Side-chain recognition in a minibinder for PduB

The target was the circularly permuted BMC domain of PduB, a bacterial microcompartment shell protein from Salmonella typhimurium.

Target sequence: DVYGNEAGHIELQYTARASYALEKAFGAPIGRACGIIVGAPASVGVLMADTALKSANVEVVAYSSPAHGTSFSNEAILVISGDSGAVRQAVTSAREIGKTVLATL

Starting binder sequence: QNLFAGLNSEEAMSYARRLSDVIEAERKNGKLTEADYLNDMKLLVFLARSFRNDPEAGKLIRDKIKELSPLQKLFPNSKALARLFRDFFASQ

In silico complex, binder last:
Amino acid sequence: DVYGNEAGHIELQYTARASYALEKAFGAPIGRACGIIVGAPASVGVLMADTALKSANVEVVAYSSPAHGTSFSNEAILVISGDSGAVRQAVTSAREIGKTVLATL
Amino acid sequence: QNLFAGLNSEEAMSYARRLSDVIEAERKNGKLTEADYLNDMKLLVFLARSFRNDPEAGKLIRDKIKELSPLQKLFPNSKALARLFRDFFASQ
Repeated sequence: DVYGNEAGHIELQYTARASYALEKAFGAPIGRACGIIVGAPASVGVLMADTALKSANVEVVAYSSPAHGTSFSNEAILVISGDSGAVRQAVTSAREIGKTVLATL
Repeated sequence: QNLFAGLNSEEAMSYARRLSDVIEAERKNGKLTEADYLNDMKLLVFLARSFRNDPEAGKLIRDKIKELSPLQKLFPNSKALARLFRDFFASQ
């Protein structure tokens, strides 16, 4: 799922079972659900990531932002893992706040 | 509508600090654009308004906005930035 406007864009991905490719790319545990949460500008992505982690009991697999882990894009990226229901809830909550923020800006 | 209705005081302060870090990182790397700065500062202003009656969080967020506001000099022709800061500081 990709959503965007003049203020920025968000991307949300969910899979119920991470495969070898996701484990290799991000360290996501094989066989568990995986979520990928992207927001631009990075401030939007940080809010989405905070919302996701607050909404459900999930594990952080990777996180990057201009202040952490990368300096060449104005995005924040969170990769999460856990039970399928928990990861789906976290991704859904991030989608909701991300769309709302973009509409407000 | 209150974008931040689900945040408590500590969460709001943490968010403000992280936004400040993001903006400074983008400035230091030469990658802070006018559009991104404007939108980042709008989010901080919205956050300040949401916590205006919280003495600790309100002060921290306003202080971060004050600390970051000189960066608008990077975009001297931006009427949107000028309006944002004028309206914010007038409303204090």

All structures and binding outcomes described here are computational estimates, and none has been measured.

The first candidate made the edits V22M+K31T+F46V to the starting binder, which served as the parent sequence. The binder's Val22 had rested on target Pro66, its Lys31 had hydrogen bonded to the backbone of target Phe72, and its Phe46 had leaned on target Thr104. The candidate ranked worse and was set aside. It could not be placed reliably on the target, so no single edit could be blamed.

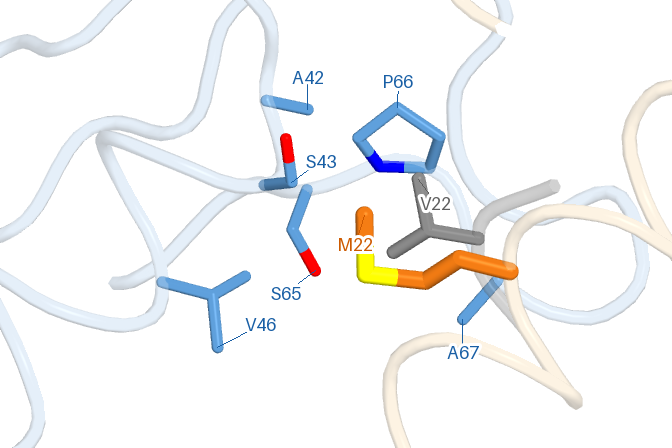
The V22M edit near target Ala42, Ser65 and Pro66, with the old side chain in gray, the new one in orange and target residues in blue. Each close-up shows one of several predicted models, with close polar atoms joined by dashes; the text follows the consensus of the predictions, so the two can differ.

Y15Q+L19T+L43V changed three binder residues that met target Ser43. Tyr15 had hydrogen bonded to its backbone while lying against target Val46 and Leu47. Leu19 and Leu43 had both touched the serine, the latter also reaching target Val101 and Leu105. This combination ranked worse than the parent, and its binding geometry was uncertain. Smaller or more polar side chains may have covered this largely nonpolar surface less well.

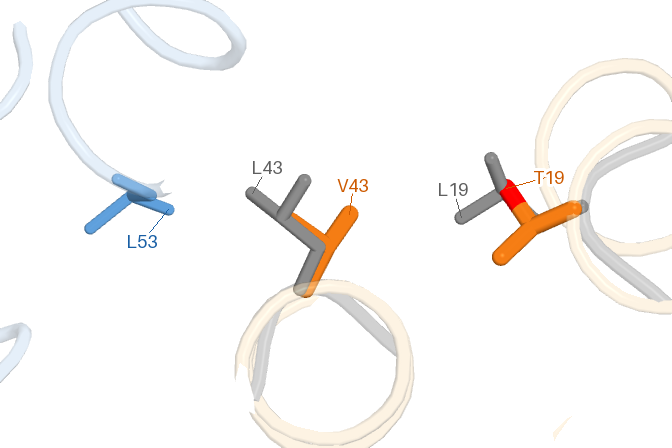
The L43V and L19T edits, with the old binder overlaid on the new pose and target Leu53 drawn.

In Y15W+D36H+N39V, the binder's Tyr15 gave way to a larger aromatic residue. Its Asp36 had contacted target Pro41 and hydrogen bonded to target Asn74, and its Asn39 had touched target Leu105. The result ranked worse, with no dependable model of the complex. Tryptophan cannot put a hydrogen bond donor where tyrosine holds its hydroxyl, which may have mattered, although the other edits could equally have been responsible.

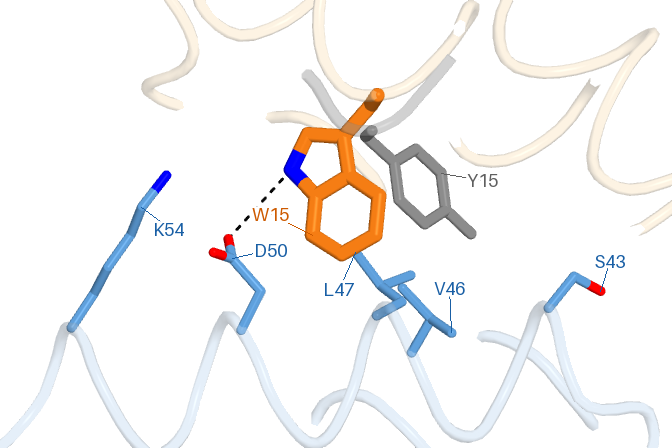
The Y15W edit beside target Ser43, Val46 and Leu47.

Y15Q+N39D removed the binder ring that had covered target Val46 and Leu47 and put a charge on the binder residue next to target Leu105. It ranked worse, and the prediction settled on no clear arrangement. Both the loss of aromatic surface and a carboxylate beside a leucine were plausible costs.

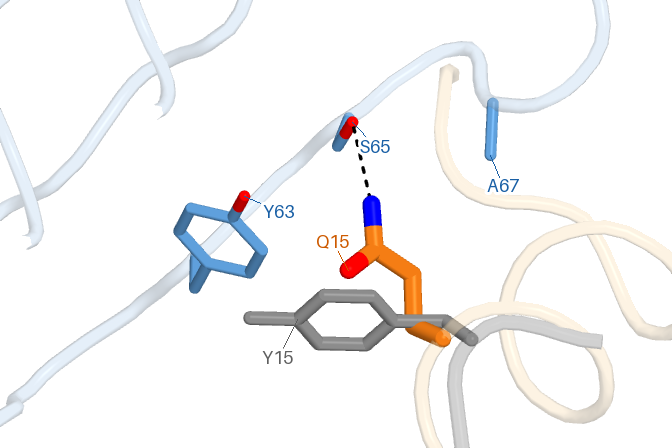
The Y15Q edit, with the old binder superimposed on the new pose and target Tyr63, Ser65 and Ala67 drawn.

F4I+E11D altered the binder near its amino terminus, where Phe4 had lain against target Leu47 and Glu11 had formed a salt bridge with target Lys54. The pair ranked worse, leaving the starting binder as the parent sequence. No trustworthy contacts were available to explain why.

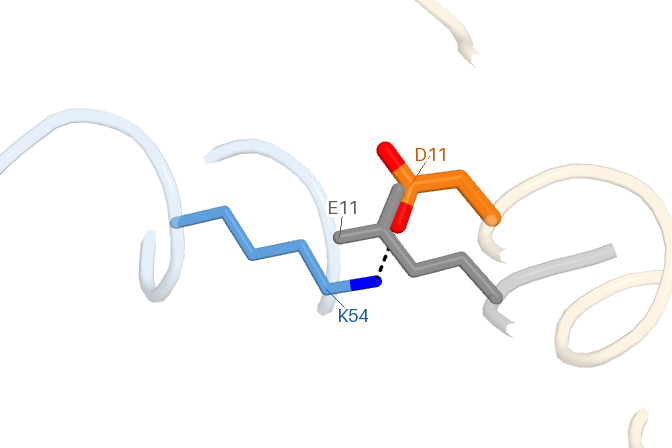
The E11D edit and target Lys54.

V22I added a single methylene group to the residue in the binder's first helix that had touched target Pro66. This candidate ranked far better and became the parent sequence. Ile22 now sat against target Ala42, while the binder's Asp36 lost its packing with target Asn74. Isoleucine keeps the branched, nonpolar character of valine with a little more reach, so it may have fitted the space better in this sequence. The small shift in contacts did not fully explain so large a gain.

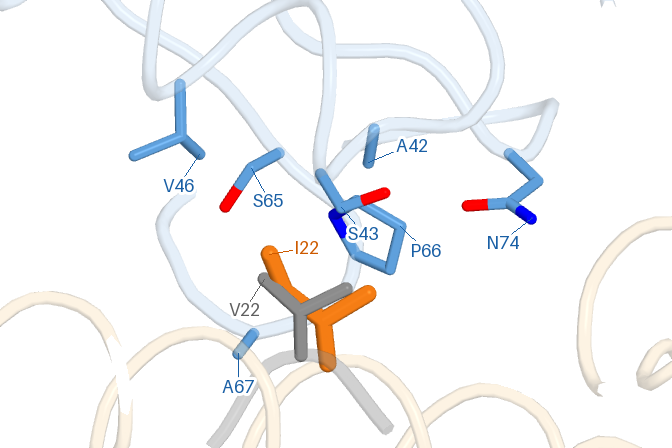
The V22I edit among target Ala42, Ser65 and Pro66.

Y15F+I22D took away the binder hydroxyl that had bonded to the backbone of target Ser43 and substituted an acid for the isoleucine beside target Ala42. The candidate ranked far worse than its parent. Phe15 still covered target Val46 and Leu47 but made no hydrogen bond. Asp22 touched target Ala42 and Pro66 and hydrogen bonded to target Ser65 and the backbone of Ala67. Those new bonds may not have repaid the cost of stripping water from a carboxylate, though the missing hydroxyl could also have accounted for the decline.

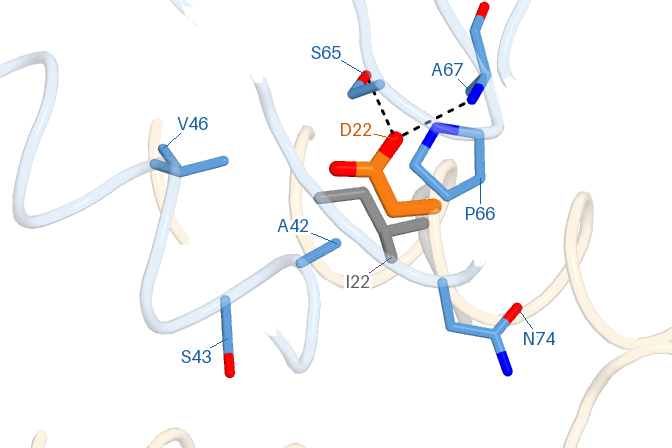
The I22D edit with target Ala42, Ser65, Pro66 and Ala67.

L19V+I22G+E26A shortened three side chains along the binder's first helix. Leu19 had met target Ser43, Ile22 had met target Ala42, and Glu26 had lain against target Pro66 and Asn74. The trimmed binder ranked far worse and had no well-defined position on the target. Too much packing surface had probably been removed, and glycine may also have loosened the helix.

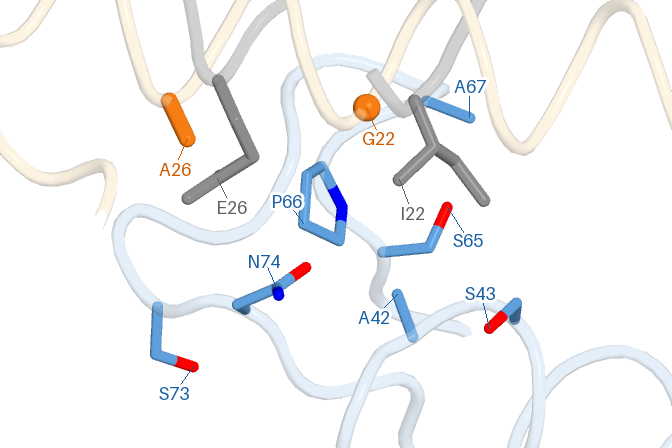
The I22G and E26A edits near target Ala42, Pro66 and Asn74.

Y15Q was then made alone, replacing the binder tyrosine that had engaged target Ser43, Val46 and Leu47. It ranked far worse, and the parent was retained. No reliable complex emerged, but here the effect belonged to one edit. Glutamine can donate a hydrogen bond, yet it lacks the broad ring and rigid reach of tyrosine, which suggested that polarity alone was insufficient. The same loss could have contributed to both earlier candidates containing Y15Q.

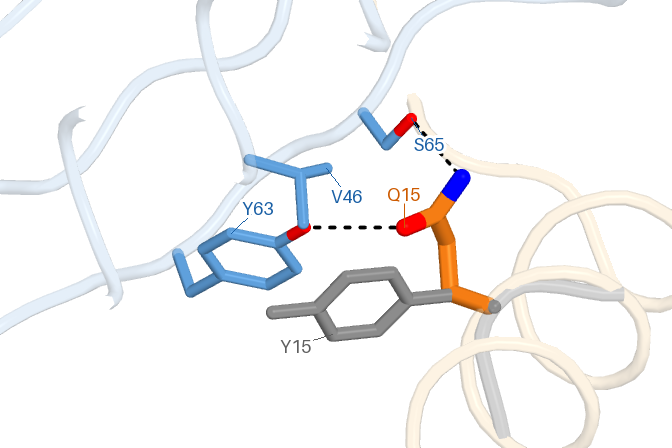
The Y15Q edit, with the old binder laid over the new pose and target Val46, Tyr63 and Ser65 drawn.

D40H+I61A paired an edit in the binder's second helix, where Asp40 had hydrogen bonded to target Ser43, with one in its third, where Ile61 had made no lasting contact with the target. The pair ranked better, and both edits passed into the parent sequence. His40 kept the hydrogen bond and also pressed against target Pro41 and Ser43, while the binder's Lys31 gained a backbone hydrogen bond with target Asn74. Ala61 stayed out of the interface. Added packing or the removal of a charge at binder position 40 seemed the likelier cause, but the edits were never separated.

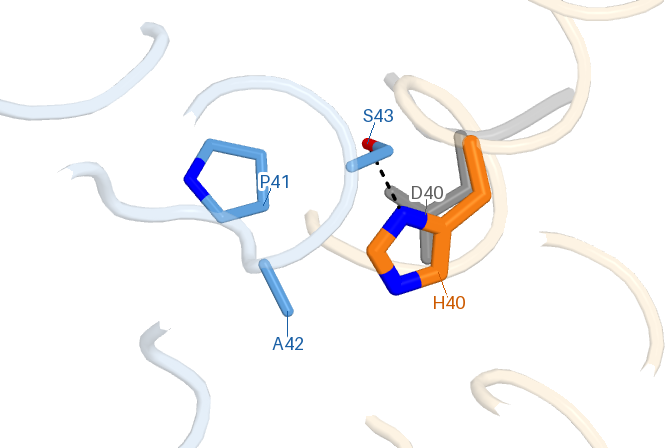
The D40H edit beside target Pro41, Ala42 and Ser43.

Next came L7Y+N39T+F46M. The binder's Leu7 had only grazed target Lys54, its Asn39 had touched target Leu105 and bonded to the backbone of target Ala7, and its Phe46 had rested on target Thr104. Ranking slightly better, this candidate became the parent sequence. Tyr7 lay against target Leu47 and Asp50 and hydrogen bonded to the latter. Thr39 preserved the backbone bond while shifting its packing to target Pro41, and Met46 stayed on target Thr104. The tyrosine's new contacts offered a reasonable explanation, although the small gain belonged to the three edits together.

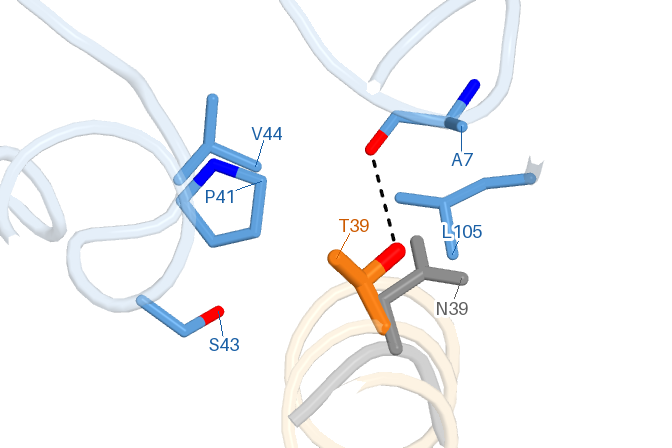
The N39T edit with target Ala7, Pro41 and Leu105.

N8T+E11D+P55G shortened the binder acid paired with target Lys54 and replaced binder Asn8 and Pro55, neither of which had consistently touched the target. The ranking was essentially unchanged, so the parent stayed. Asp11 maintained the salt bridge, and Thr8 and Gly55 formed no steady contacts, although the binder's Gly6 lost its backbone hydrogen bond to target Lys54. The flexible lysine could apparently accommodate either acid, hinting that the earlier F4I+E11D result arose from F4I or from the different parent.

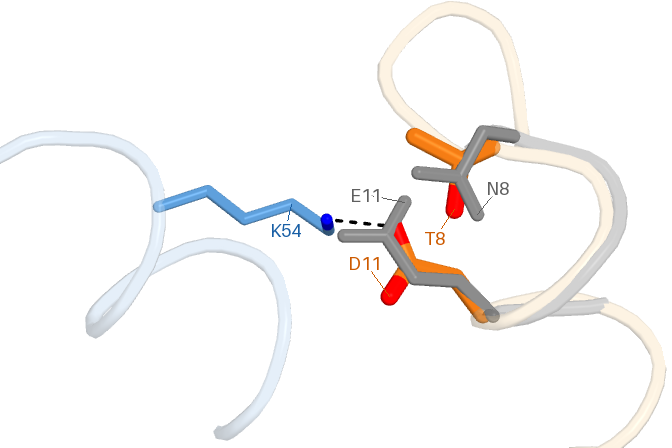
The E11D and N8T edits with target Lys54.

Q1D+I22V changed the binder's Gln1, which had brushed target Thr100 and Thr104, and returned valine to the site where Ile22 by then touched target Ala42, Ser65 and Pro66. It ranked about level with the parent and was not adopted. Asp1 skimmed target Thr104, and Val22 reached both Ala42 and Pro66 on the target. Isoleucine's earlier advantage thus seemed to depend on context. The intervening edits may have seated the helix so that valine sufficed, though compensation by Q1D could not be excluded.

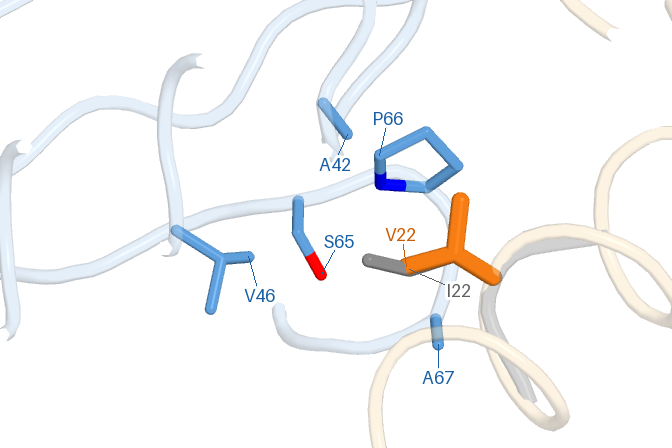
The I22V edit among target Ala42, Ser65 and Pro66.

E11D+H40M+M46I involved the binder's salt bridge to target Lys54, its histidine against target Pro41 and Ser43, and its methionine on target Thr104. The candidate ranked about the same, and the parent was kept. Asp11 held the salt bridge, while Ile46 made only glancing contact with target Thr104 and Leu105. Met40 touched the same residues as histidine without the hydrogen bond, suggesting that packing there mattered more than that bond.

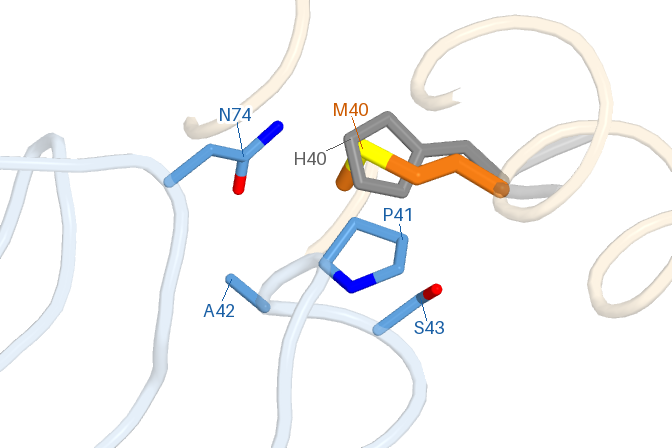
The H40M edit near target Pro41, Ser43 and Asn74.

E11D+A25E combined the shorter acid opposite target Lys54 with a replacement for binder Ala25, which had sat against target Pro66 and Ala67. It ranked neither clearly better nor worse and was not carried forward. Both new residues kept their predecessors' contacts, perhaps because Glu25 could lay its nonpolar stem on the target loop and leave its charge in water. As in the other two E11D candidates from this parent, the backbone bond from binder Gly6 to target Lys54 disappeared at little apparent cost.

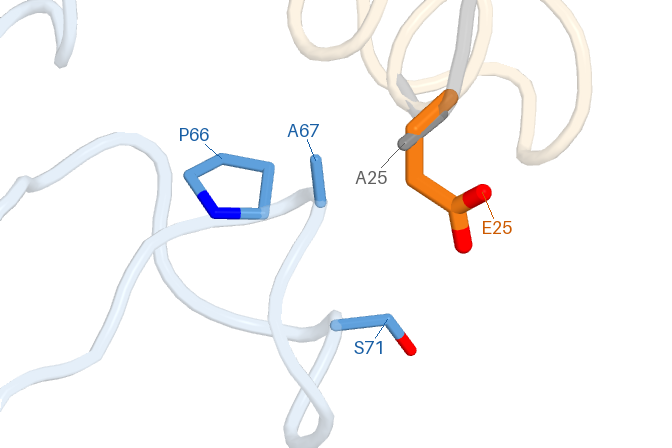
The A25E edit beside target Pro66, Ala67 and Ser71.

The best design overall carried L7Y+V22I+N39T+D40H+F46M+I61A. It ranked far better than the starting binder, and its interface was predicted with confidence.

Final binder sequence: QNLFAGYNSEEAMSYARRLSDIIEAERKNGKLTEADYLTHMKLLVMLARSFRNDPEAGKLARDKIKELSPLQKLFPNSKALARLFRDFFASQ

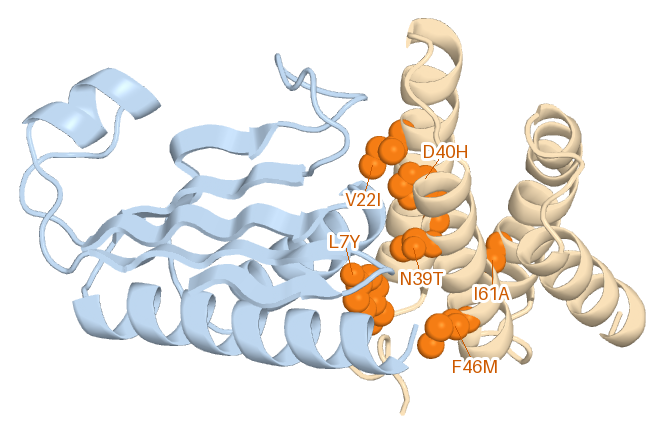
The whole final complex, with the target in pale blue, the binder in pale orange and side chains that differ from the start as orange spheres.

The predictions favored a binder that covered the target's surface from Pro41 to Leu47, and the neighboring Pro66 loop, with aromatic and aliphatic side chains. The clearest preference was for tyrosine at binder position 15, with its ring on target Val46 and Leu47 and a hydrogen bond to the backbone of target Ser43. Binder position 22 suited a branched nonpolar residue, with isoleucine the safer choice and valine apparently adequate in the improved sequence. At binder position 40, histidine or methionine could cover target Pro41 and Ser43. The binder's Phe4, Leu19 and Leu43 added nonpolar contacts and appeared worth retaining, though they were changed only alongside other residues.

Around this center, the favored design met target Asp50 with binder Arg18 and Tyr7, and target Lys54 with an acid at binder position 11, where either length was tolerated in the final background. Binder positions 25 and 46 also allowed some variation. The predictions argued most directly against glutamine at binder position 15 and, on the evidence of combined edits, against other replacements for that tyrosine, aspartate or glycine at position 22, and shrinking several packing residues at once.